The target was a YCII-related domain protein from Pacificibacter: MSIIPADQNLFYVDIEYKVALDQVAPYLEAHLAFVDEGYARGFFLASGPKVPRSGGSILATAPERGLLEEFLARDPFVTHGLITLILTEFTPRRTVAGL

The starting design was an 80-residue minibinder: MKTYKVKLRTKSGKLNDDFEYIEVRKNGEVILYALNIQKKAGNYEIDIVSKADLSKEEVAKLFLEEAKKIDPTAESVEVE

Backbone model:
């Protein structure tokens, strides 16, 4: 069984904080609940803080870009204006076995 | 609130999912958040947001106490 469905692209979600961490921290619990939903719905494959820690990264898959964009717009970090988000889509023509 | 960058050293050197997000509370109020926890070169690098009236020493002490609950091999916290 492939982790990436055969007709789906991958997406890299590149997140950068726009505000100081003291404004981000109170929303982190709600944000992590949103991230859990992303995994549960089959969108998110991996996620975590960037190195260096200027923001976060999410590796995702979806049947189409618009569905993922609609979901990402619900992130508390987005709705409260805490981050900039750049979404890059690519076709995974080559992967390691099992993806 | 004030933001600190800290390094946590453990003997285990293992990433633990329970380090993803930590709150310390006093009288029902969050006085310290630990977030953006990453392993780098055998240490954990962490952002801490704490109440402004906590000193660097108090922040280090509070976070080390919480870290030991998660990983008893936690040895030290260095506040940058």
């Amino acid at each position: 069984m492939s982790i990436i469905p055969a007709d789906q692209n991958l997406f890299y979600v590149d997140i950068e904080y726009k505000v100081a961490l003291d404004q981000v921290a109170p929303y982190l619990e709600a944000h992590l609940a949103f991230v859990d939903e992303g995994y549960a719905r089959g969108f998110f494959l991996a996620s975590g803080p960037k190195v260096p820690r200027s923001g976060g990264s999410i590796l995702a898959t979806a049947p189409e870009r618009g569905l993922l964009e609609e979901f990402l717009a619900r992130d508390p970090f987005v709705t409260h204006g805490l981050i900039t988000l750049i979404l890059t889509e690519f076709t995974p023509r080559r992967t390691v076995a099992g993806l | 609130m004030k933001t600190y960058k800290v390094k946590l050293r453990t003997k285990s050197g293992k990433l633990n999912d329970d380090f993803e997000y930590i709150e310390v509370r006093k009288n029902g109020e969050v006085i310290l958040y630990a977030l953006n926890i990453q392993k780098k070169a055998g240490n954990y690098e962490i952002d801490i947001v704490s109440k402004a009236d906590l000193s660097k020493e108090e922040v280090a002490k509070l976070f080390l106490e919480e870290a030991k609950k998660i990983d008893p091999t936690a040895e030290s916290v260095e506040v940058e």

The site on the target combined a helical stretch (Leu21, Asp22, Val24, Ala25, Pro26, Leu28, Glu29 and Leu32) with the strand residues Tyr17 and Pro49 and the loop residues Lys50, Val51 and Arg53. It thus offered hydrophobic surface interspersed with charges of both signs. All structures and binding effects described here were predicted by computation, not measured.

Each round edited the baseline, meaning the best design so far. The first baseline was the starting design, which could not be placed reliably on the target.

## Round 1: E45Q

E45Q decreased predicted affinity. The edit removed a negative charge from the binder's fifth strand while preserving the side chain's size. Neither version docked convincingly, so contacts could not explain the result, and Glu45 stayed.

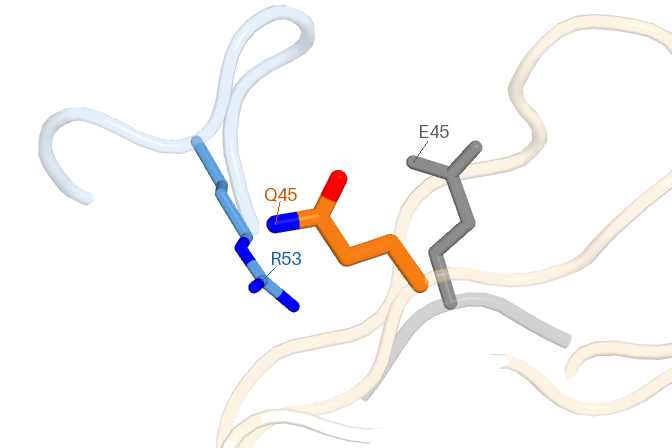
E45Q near target Arg53, with the old side chain in gray, the new one in orange and the target residue in blue. In every panel, a dashed line is a polar contact in that particular model; some don't hold up in repeat predictions, and the text doesn't count them.

## Round 2: I37V

With I37V, predicted affinity decreased. This binder loop residue lost one carbon, but the binding mode remained uncertain and offered no explanation. The edit was dropped.

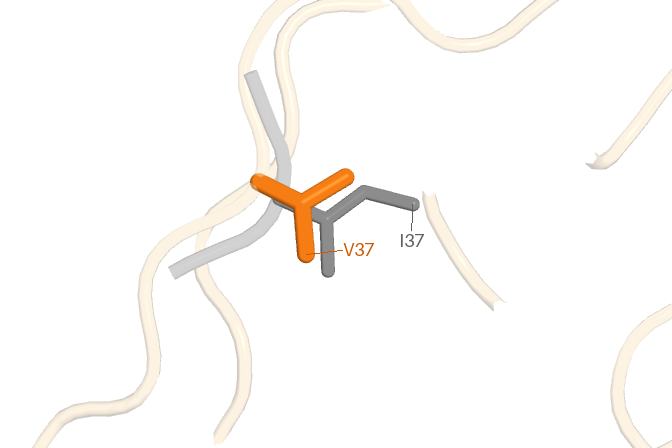
I37V, with the old binder laid onto the new pose and no target residue near enough to draw.

## Round 3: Y33H

Y33H also brought a decrease in predicted affinity. It put a smaller, more polar ring on the binder's third strand. There was still no dependable interface to interpret, and Tyr33 was retained.

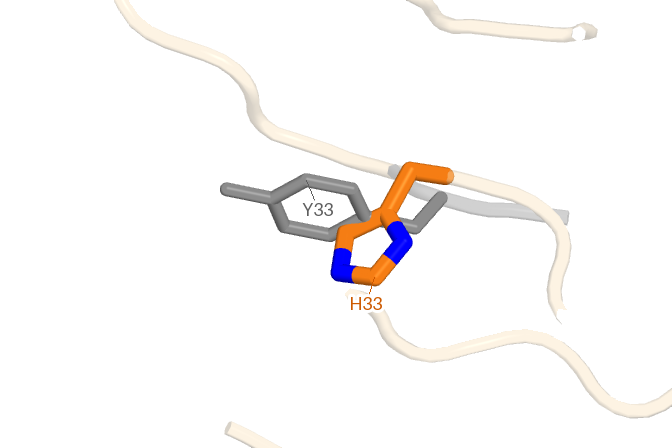
Y33H, with the old binder superimposed on the new pose and no target residue in drawing range.

## Round 4: N36E

Predicted affinity decreased after N36E. A neutral amide in a binder loop became a longer, charged side chain, and the binder still found no clear position. The starting design remained the baseline.

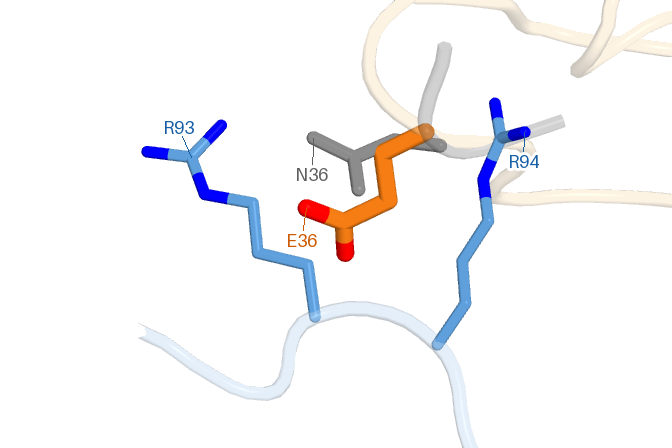
N36E beside target Arg93 and Arg94, with the old binder laid onto the new pose.

## Round 5: Q38V

Q38V increased predicted affinity. For the first time the binder adopted a well-defined pose, with Val38, on its fourth strand, resting against target Pro49, Val51 and Arg53. Valine favors strands, and its compact hydrocarbon side chain probably suited the target's proline and valine better than a flexible, polar glutamine did. This design became the baseline.

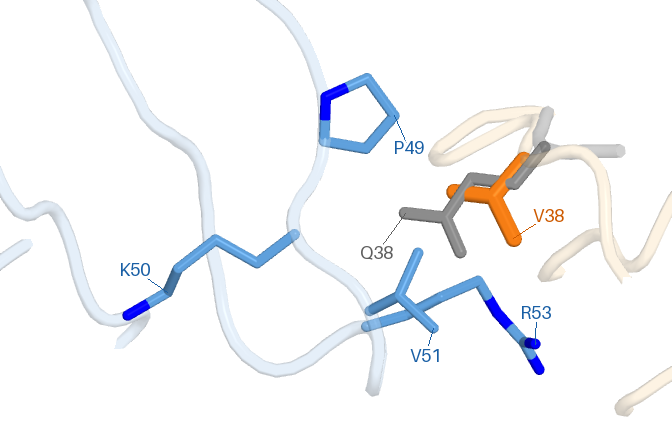
Q38V with target Pro49, Lys50, Val51 and Arg53.

## Round 6: D47E

D47E caused a large decrease in predicted affinity. On the binder's fifth strand, Asp47 had lain against target Leu21 and formed a salt bridge with target Arg53. Glutamate kept the charge, yet the pose became unreliable, suggesting that the carboxylate's exact reach mattered. Asp47 stayed.

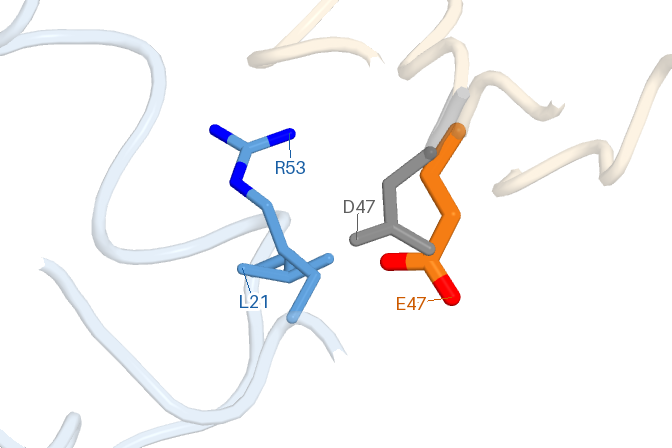
D47E with target Leu21 and Arg53.

## Round 7: L35M+I46A

Predicted affinity increased with L35M+I46A. On the binder's third strand, Leu35 had contacted target Leu28, whereas Met35 also reached target Leu21, Val24 and Ala25. Binder position 46, on the fifth strand, only grazed target Arg53 before and after. The flexible methionine may have fitted the hydrophobic helix surface better, but neither edit was tested alone. Both were carried forward.

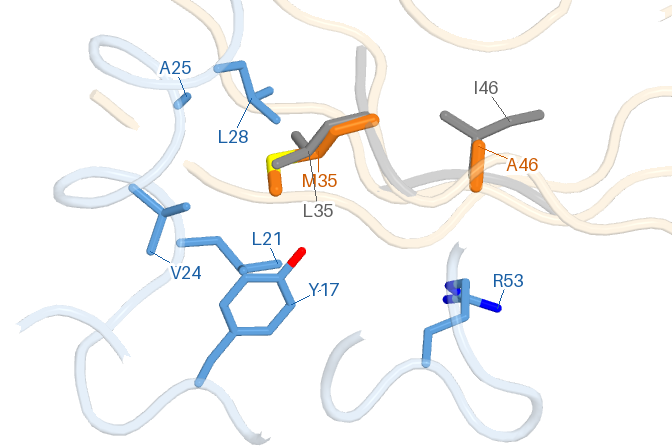
L35M+I46A with target Tyr17, Leu21, Val24, Ala25, Leu28 and Arg53.

## Round 8: N36W+A46Q

N36W+A46Q sharply decreased predicted affinity. Binder Asn36 had hydrogen-bonded to target Tyr17 and nestled against both that residue and target Arg53, while binder Ala46 had made only marginal contact. The variant had no dependable pose and was discarded. Tryptophan may have been too bulky, although the glutamine could have contributed.

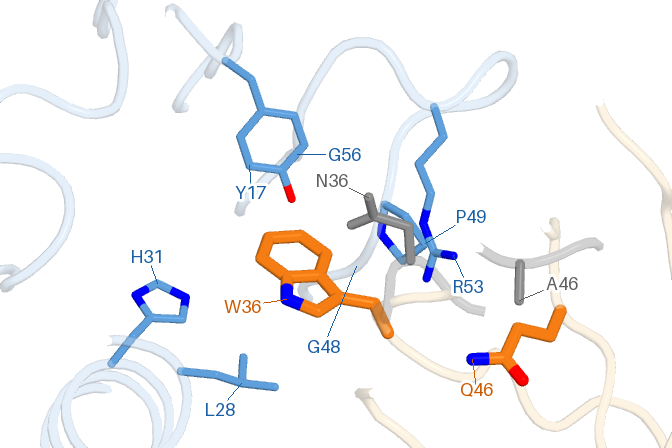
N36W+A46Q among target residues including Tyr17, Leu28, His31, Pro49 and Arg53.

## Round 9: F19E

F19E led to a decrease in predicted affinity. Neither side chain at this binder loop position touched the target consistently. Elsewhere, binder Met1 gained contact with target Asp22, and binder Tyr33 lost contact with target Pro26. These shifts did not clearly explain the outcome, and Phe19 was kept.

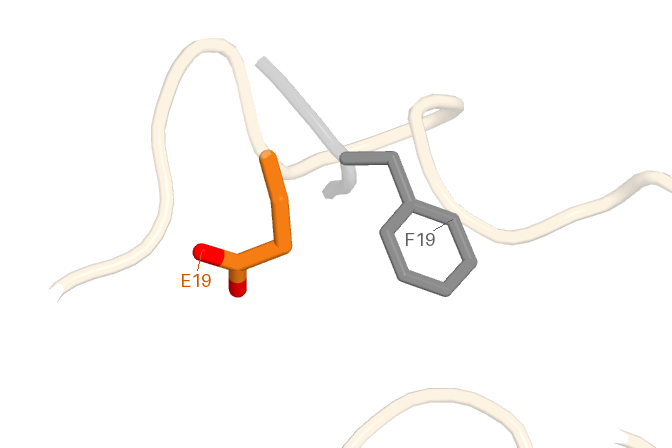
F19E, with no target residue close enough to be shown.

## Round 10: Y21L+V38W

With Y21L+V38W, predicted affinity decreased greatly. The binder's loop residue Tyr21 had leaned on target Leu28 and Leu32, and its Val38 on target Pro49, Val51 and Arg53. Both replacements were hydrophobic, yet the binder no longer docked reliably, which suggested that shape mattered at one or both positions. Neither edit was kept.

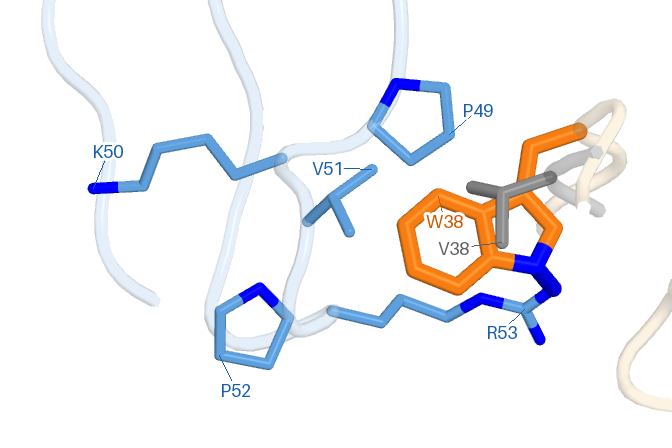
V38W with target Pro49, Lys50, Val51, Pro52 and Arg53.

## Round 11: A46Y+V49K

A large decrease in predicted affinity followed A46Y+V49K. On the binder's fifth strand, Val49 had sat against target Leu21, Asp22 and Ala25, while Ala46 had just brushed target Arg53. Lysine might have paired with the aspartate, but the pose became uncertain. A charge on this partly hydrophobic patch, the tyrosine's bulk, or both could have been responsible. The baseline stood.

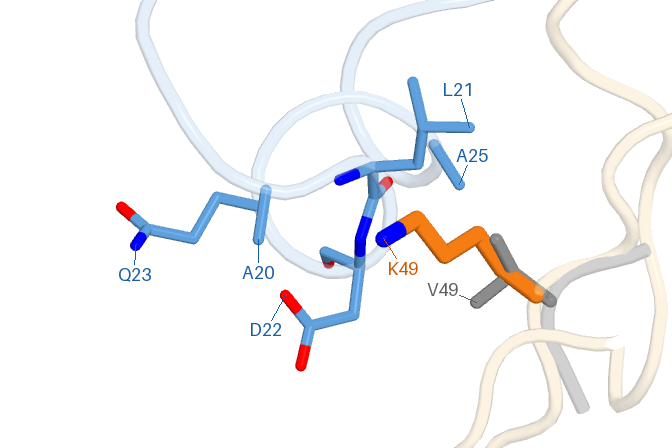
V49K, laid onto the earlier design's pose, with target Ala20, Leu21, Asp22, Gln23 and Ala25.

## Round 12: Y33P

Y33P decreased predicted affinity steeply. Binder Tyr33 had covered target Ala25 and Pro26, whereas proline made no lasting contact, and binder Glu20 also parted from target Leu32. Proline lacks a backbone amide hydrogen, so it may have disturbed the strand as well as removing the aromatic surface. The edit was rejected.

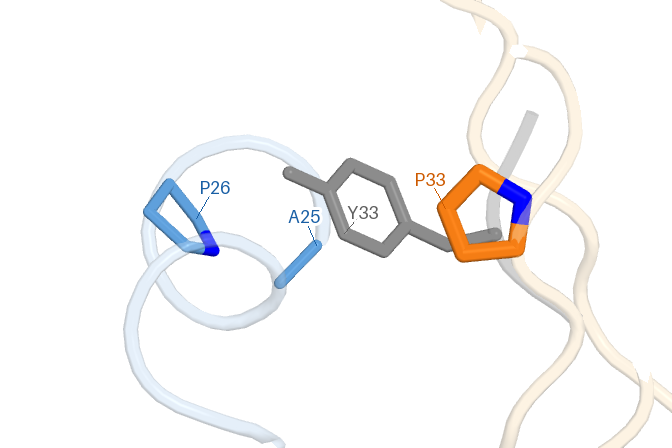
Y33P with target Ala25 and Pro26.

## Round 13: E23I

E23I produced an increase in predicted affinity. On the binder's second strand, Glu23 had held a negative charge close to target Glu29. Ile23 instead lay against that residue, and binder Arg25 gained a salt bridge to it. Trading repulsion for attraction probably outweighed the contacts lost by binder Glu20, Tyr33 and Met35, with target Leu32, Pro26 and Val24 respectively. The edit joined the baseline.

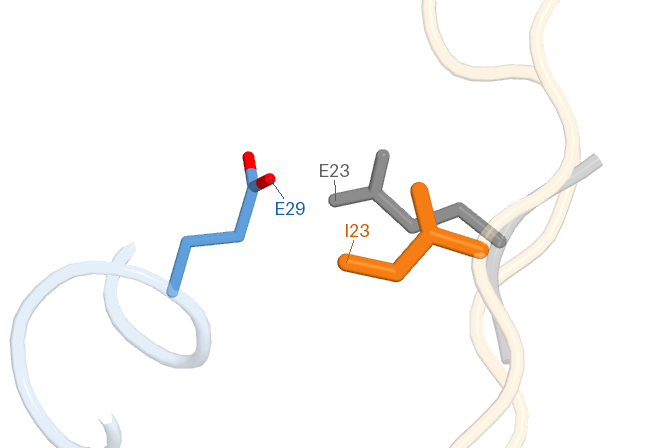
E23I beside target Glu29.

## Round 14: N36L

Predicted affinity decreased sharply with N36L. Binder Asn36 had still been hydrogen-bonded to target Tyr17 and in contact with target Arg53, but the leucine variant could not be placed with confidence. Since leucine is similar in size but nonpolar, the result pointed to a need for the amide's polarity. Asn36 was retained.

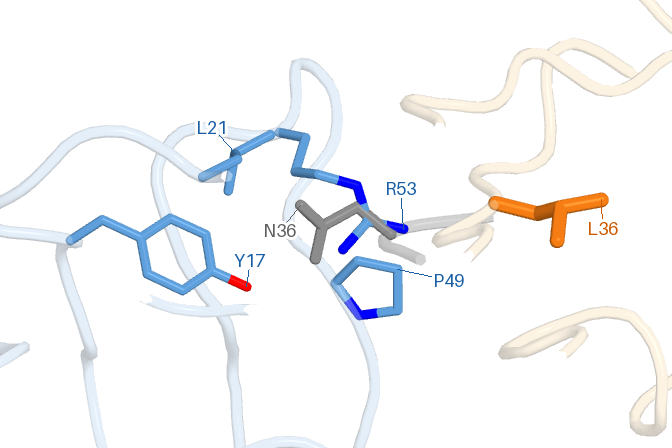
N36L with target Tyr17, Leu21, Pro49 and Arg53.

## Round 15: E45W+V49E

E45W+V49E greatly decreased predicted affinity. The first edit removed the binder carboxylate that had formed a salt bridge with target Arg53. The second put a negative charge where binder Val49 had met target Leu21, Ala25 and the acidic Asp22. Either could explain why the variant lost its defined pose, and both were dropped.

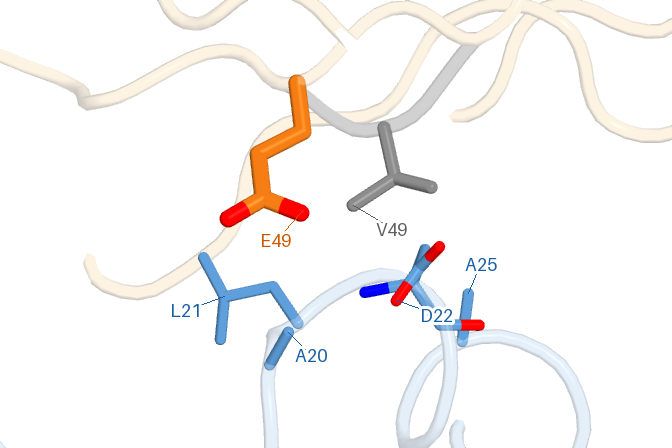
V49E with target Ala20, Leu21, Asp22 and Ala25.

## Round 16: K5Y

K5Y left predicted affinity about unchanged. On the binder's first strand, Lys5 had only skimmed target Arg53, while tyrosine made fuller contact with it. The added contact brought no evident benefit, so the baseline kept Lys5.

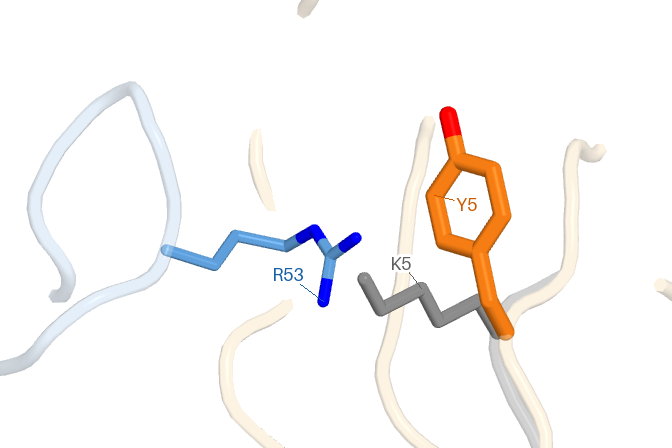
K5Y beside target Arg53.

## Round 17: T3K

After T3K, predicted affinity decreased. Binder Thr3, also on the first strand, had touched target Leu21, whereas lysine lay against target Ala20 and Asp22 with no salt bridge evident. The short threonine's fit against the leucine was probably worth more than these new contacts, and Thr3 stayed.

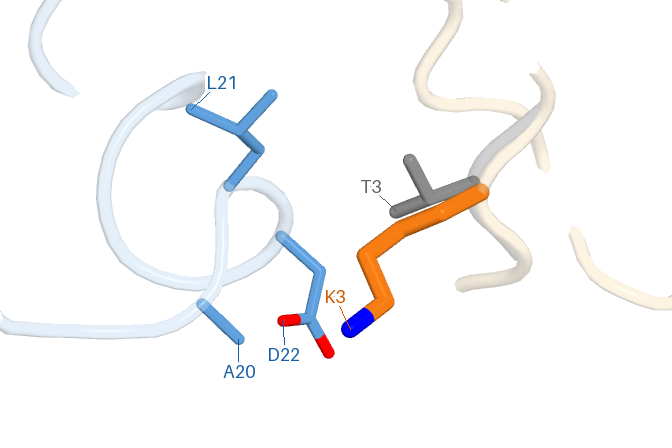
T3K with target Ala20, Leu21 and Asp22.

## Round 18: Y33A+E45G

Y33A+E45G resulted in a large decrease in predicted affinity. Binder Tyr33 had rested on target Ala25 and Leu28, but alanine made no consistent contact. At binder position 45, the salt bridge to target Arg53 gave way to a glancing touch. Both losses plausibly mattered, and glycine may have loosened the strand, but their shares could not be separated. The pair was discarded.

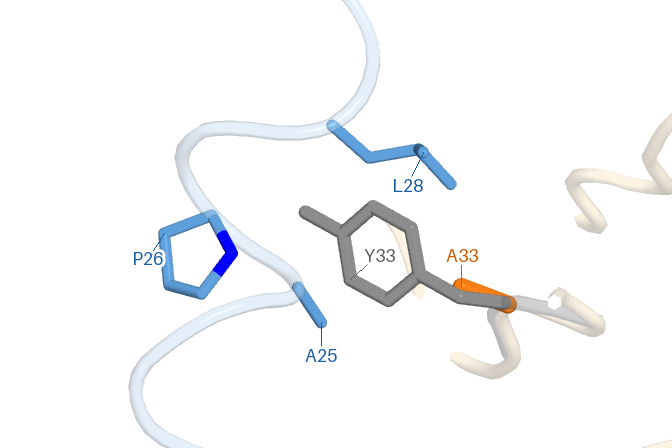
Y33A with target Ala25, Pro26 and Leu28.

## Round 19: N36G

N36G strongly decreased predicted affinity. Unlike binder Asn36, glycine made no hydrogen bond to target Tyr17, and it scarcely reached target Pro49 and Arg53. Binder Met35 regained contact with target Val24, while binder Thr3 lost target Leu21. Together with the earlier replacements, this suggested that the position needed both asparagine's size and its neutral, polar amide. The edit was not kept.

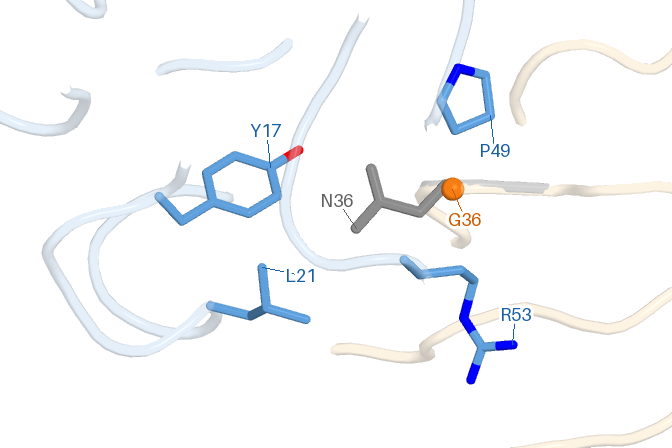
N36G with target Tyr17, Leu21, Pro49 and Arg53.

## What the target wanted from a binder

The best design came from round 13 and carried E23I+L35M+Q38V+I46A. It had a confidently modelled interface and a large increase in predicted affinity over the start.

Its sequence was: MKTYKVKLRTKSGKLNDDFEYIIVRKNGEVILYAMNIVKKAGNYEADIVSKADLSKEEVAKLFLEEAKKIDPTAESVEVE

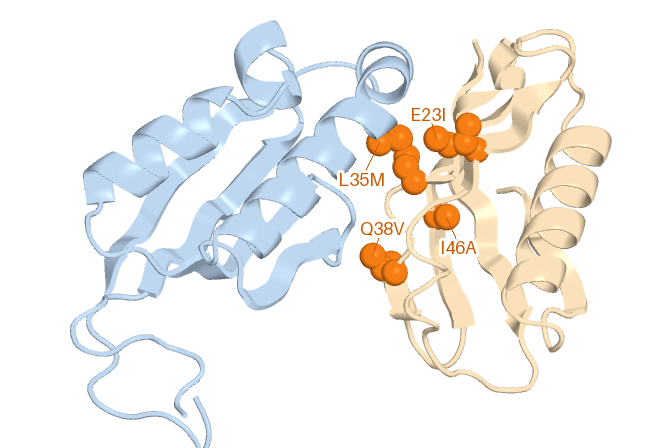
The final complex, with the target in pale blue, the binder in pale orange and side chains that differ from the start as orange spheres.

Around the target's Arg53, the predictions favored closely fitted side chains. Binder Val38 supplied a compact hydrophobic group against target Pro49 and Val51, and binder Asn36 a small polar residue hydrogen-bonded to target Tyr17. Binder Glu45 and Asp47 formed salt bridges with the arginine, with the shorter acid strongly preferred at position 47.

Along the target's helical stretch, the predictions favored uncharged, largely hydrophobic side chains. Binder Tyr33 laid an aromatic ring over target Ala25 and Leu28, and binder Thr3 met target Leu21. Binder Tyr21 touched target Leu32, while binder Met35 and Val49 met target Ala25, although these three positions were edited only in pairs. Opposite target Glu29, the preferred arrangement was a nonpolar binder Ile23 beside a positive Arg25.

The predictions argued against an acid at binder position 23, proline at 33, lysine at 3 and every tested replacement of Asn36. They also disfavored glutamate at binder position 19, despite its lack of steady target contact. With less certainty, because the evidence came from paired edits, they favored avoiding a bulky ring at binder position 38 and a charge of either sign at 49.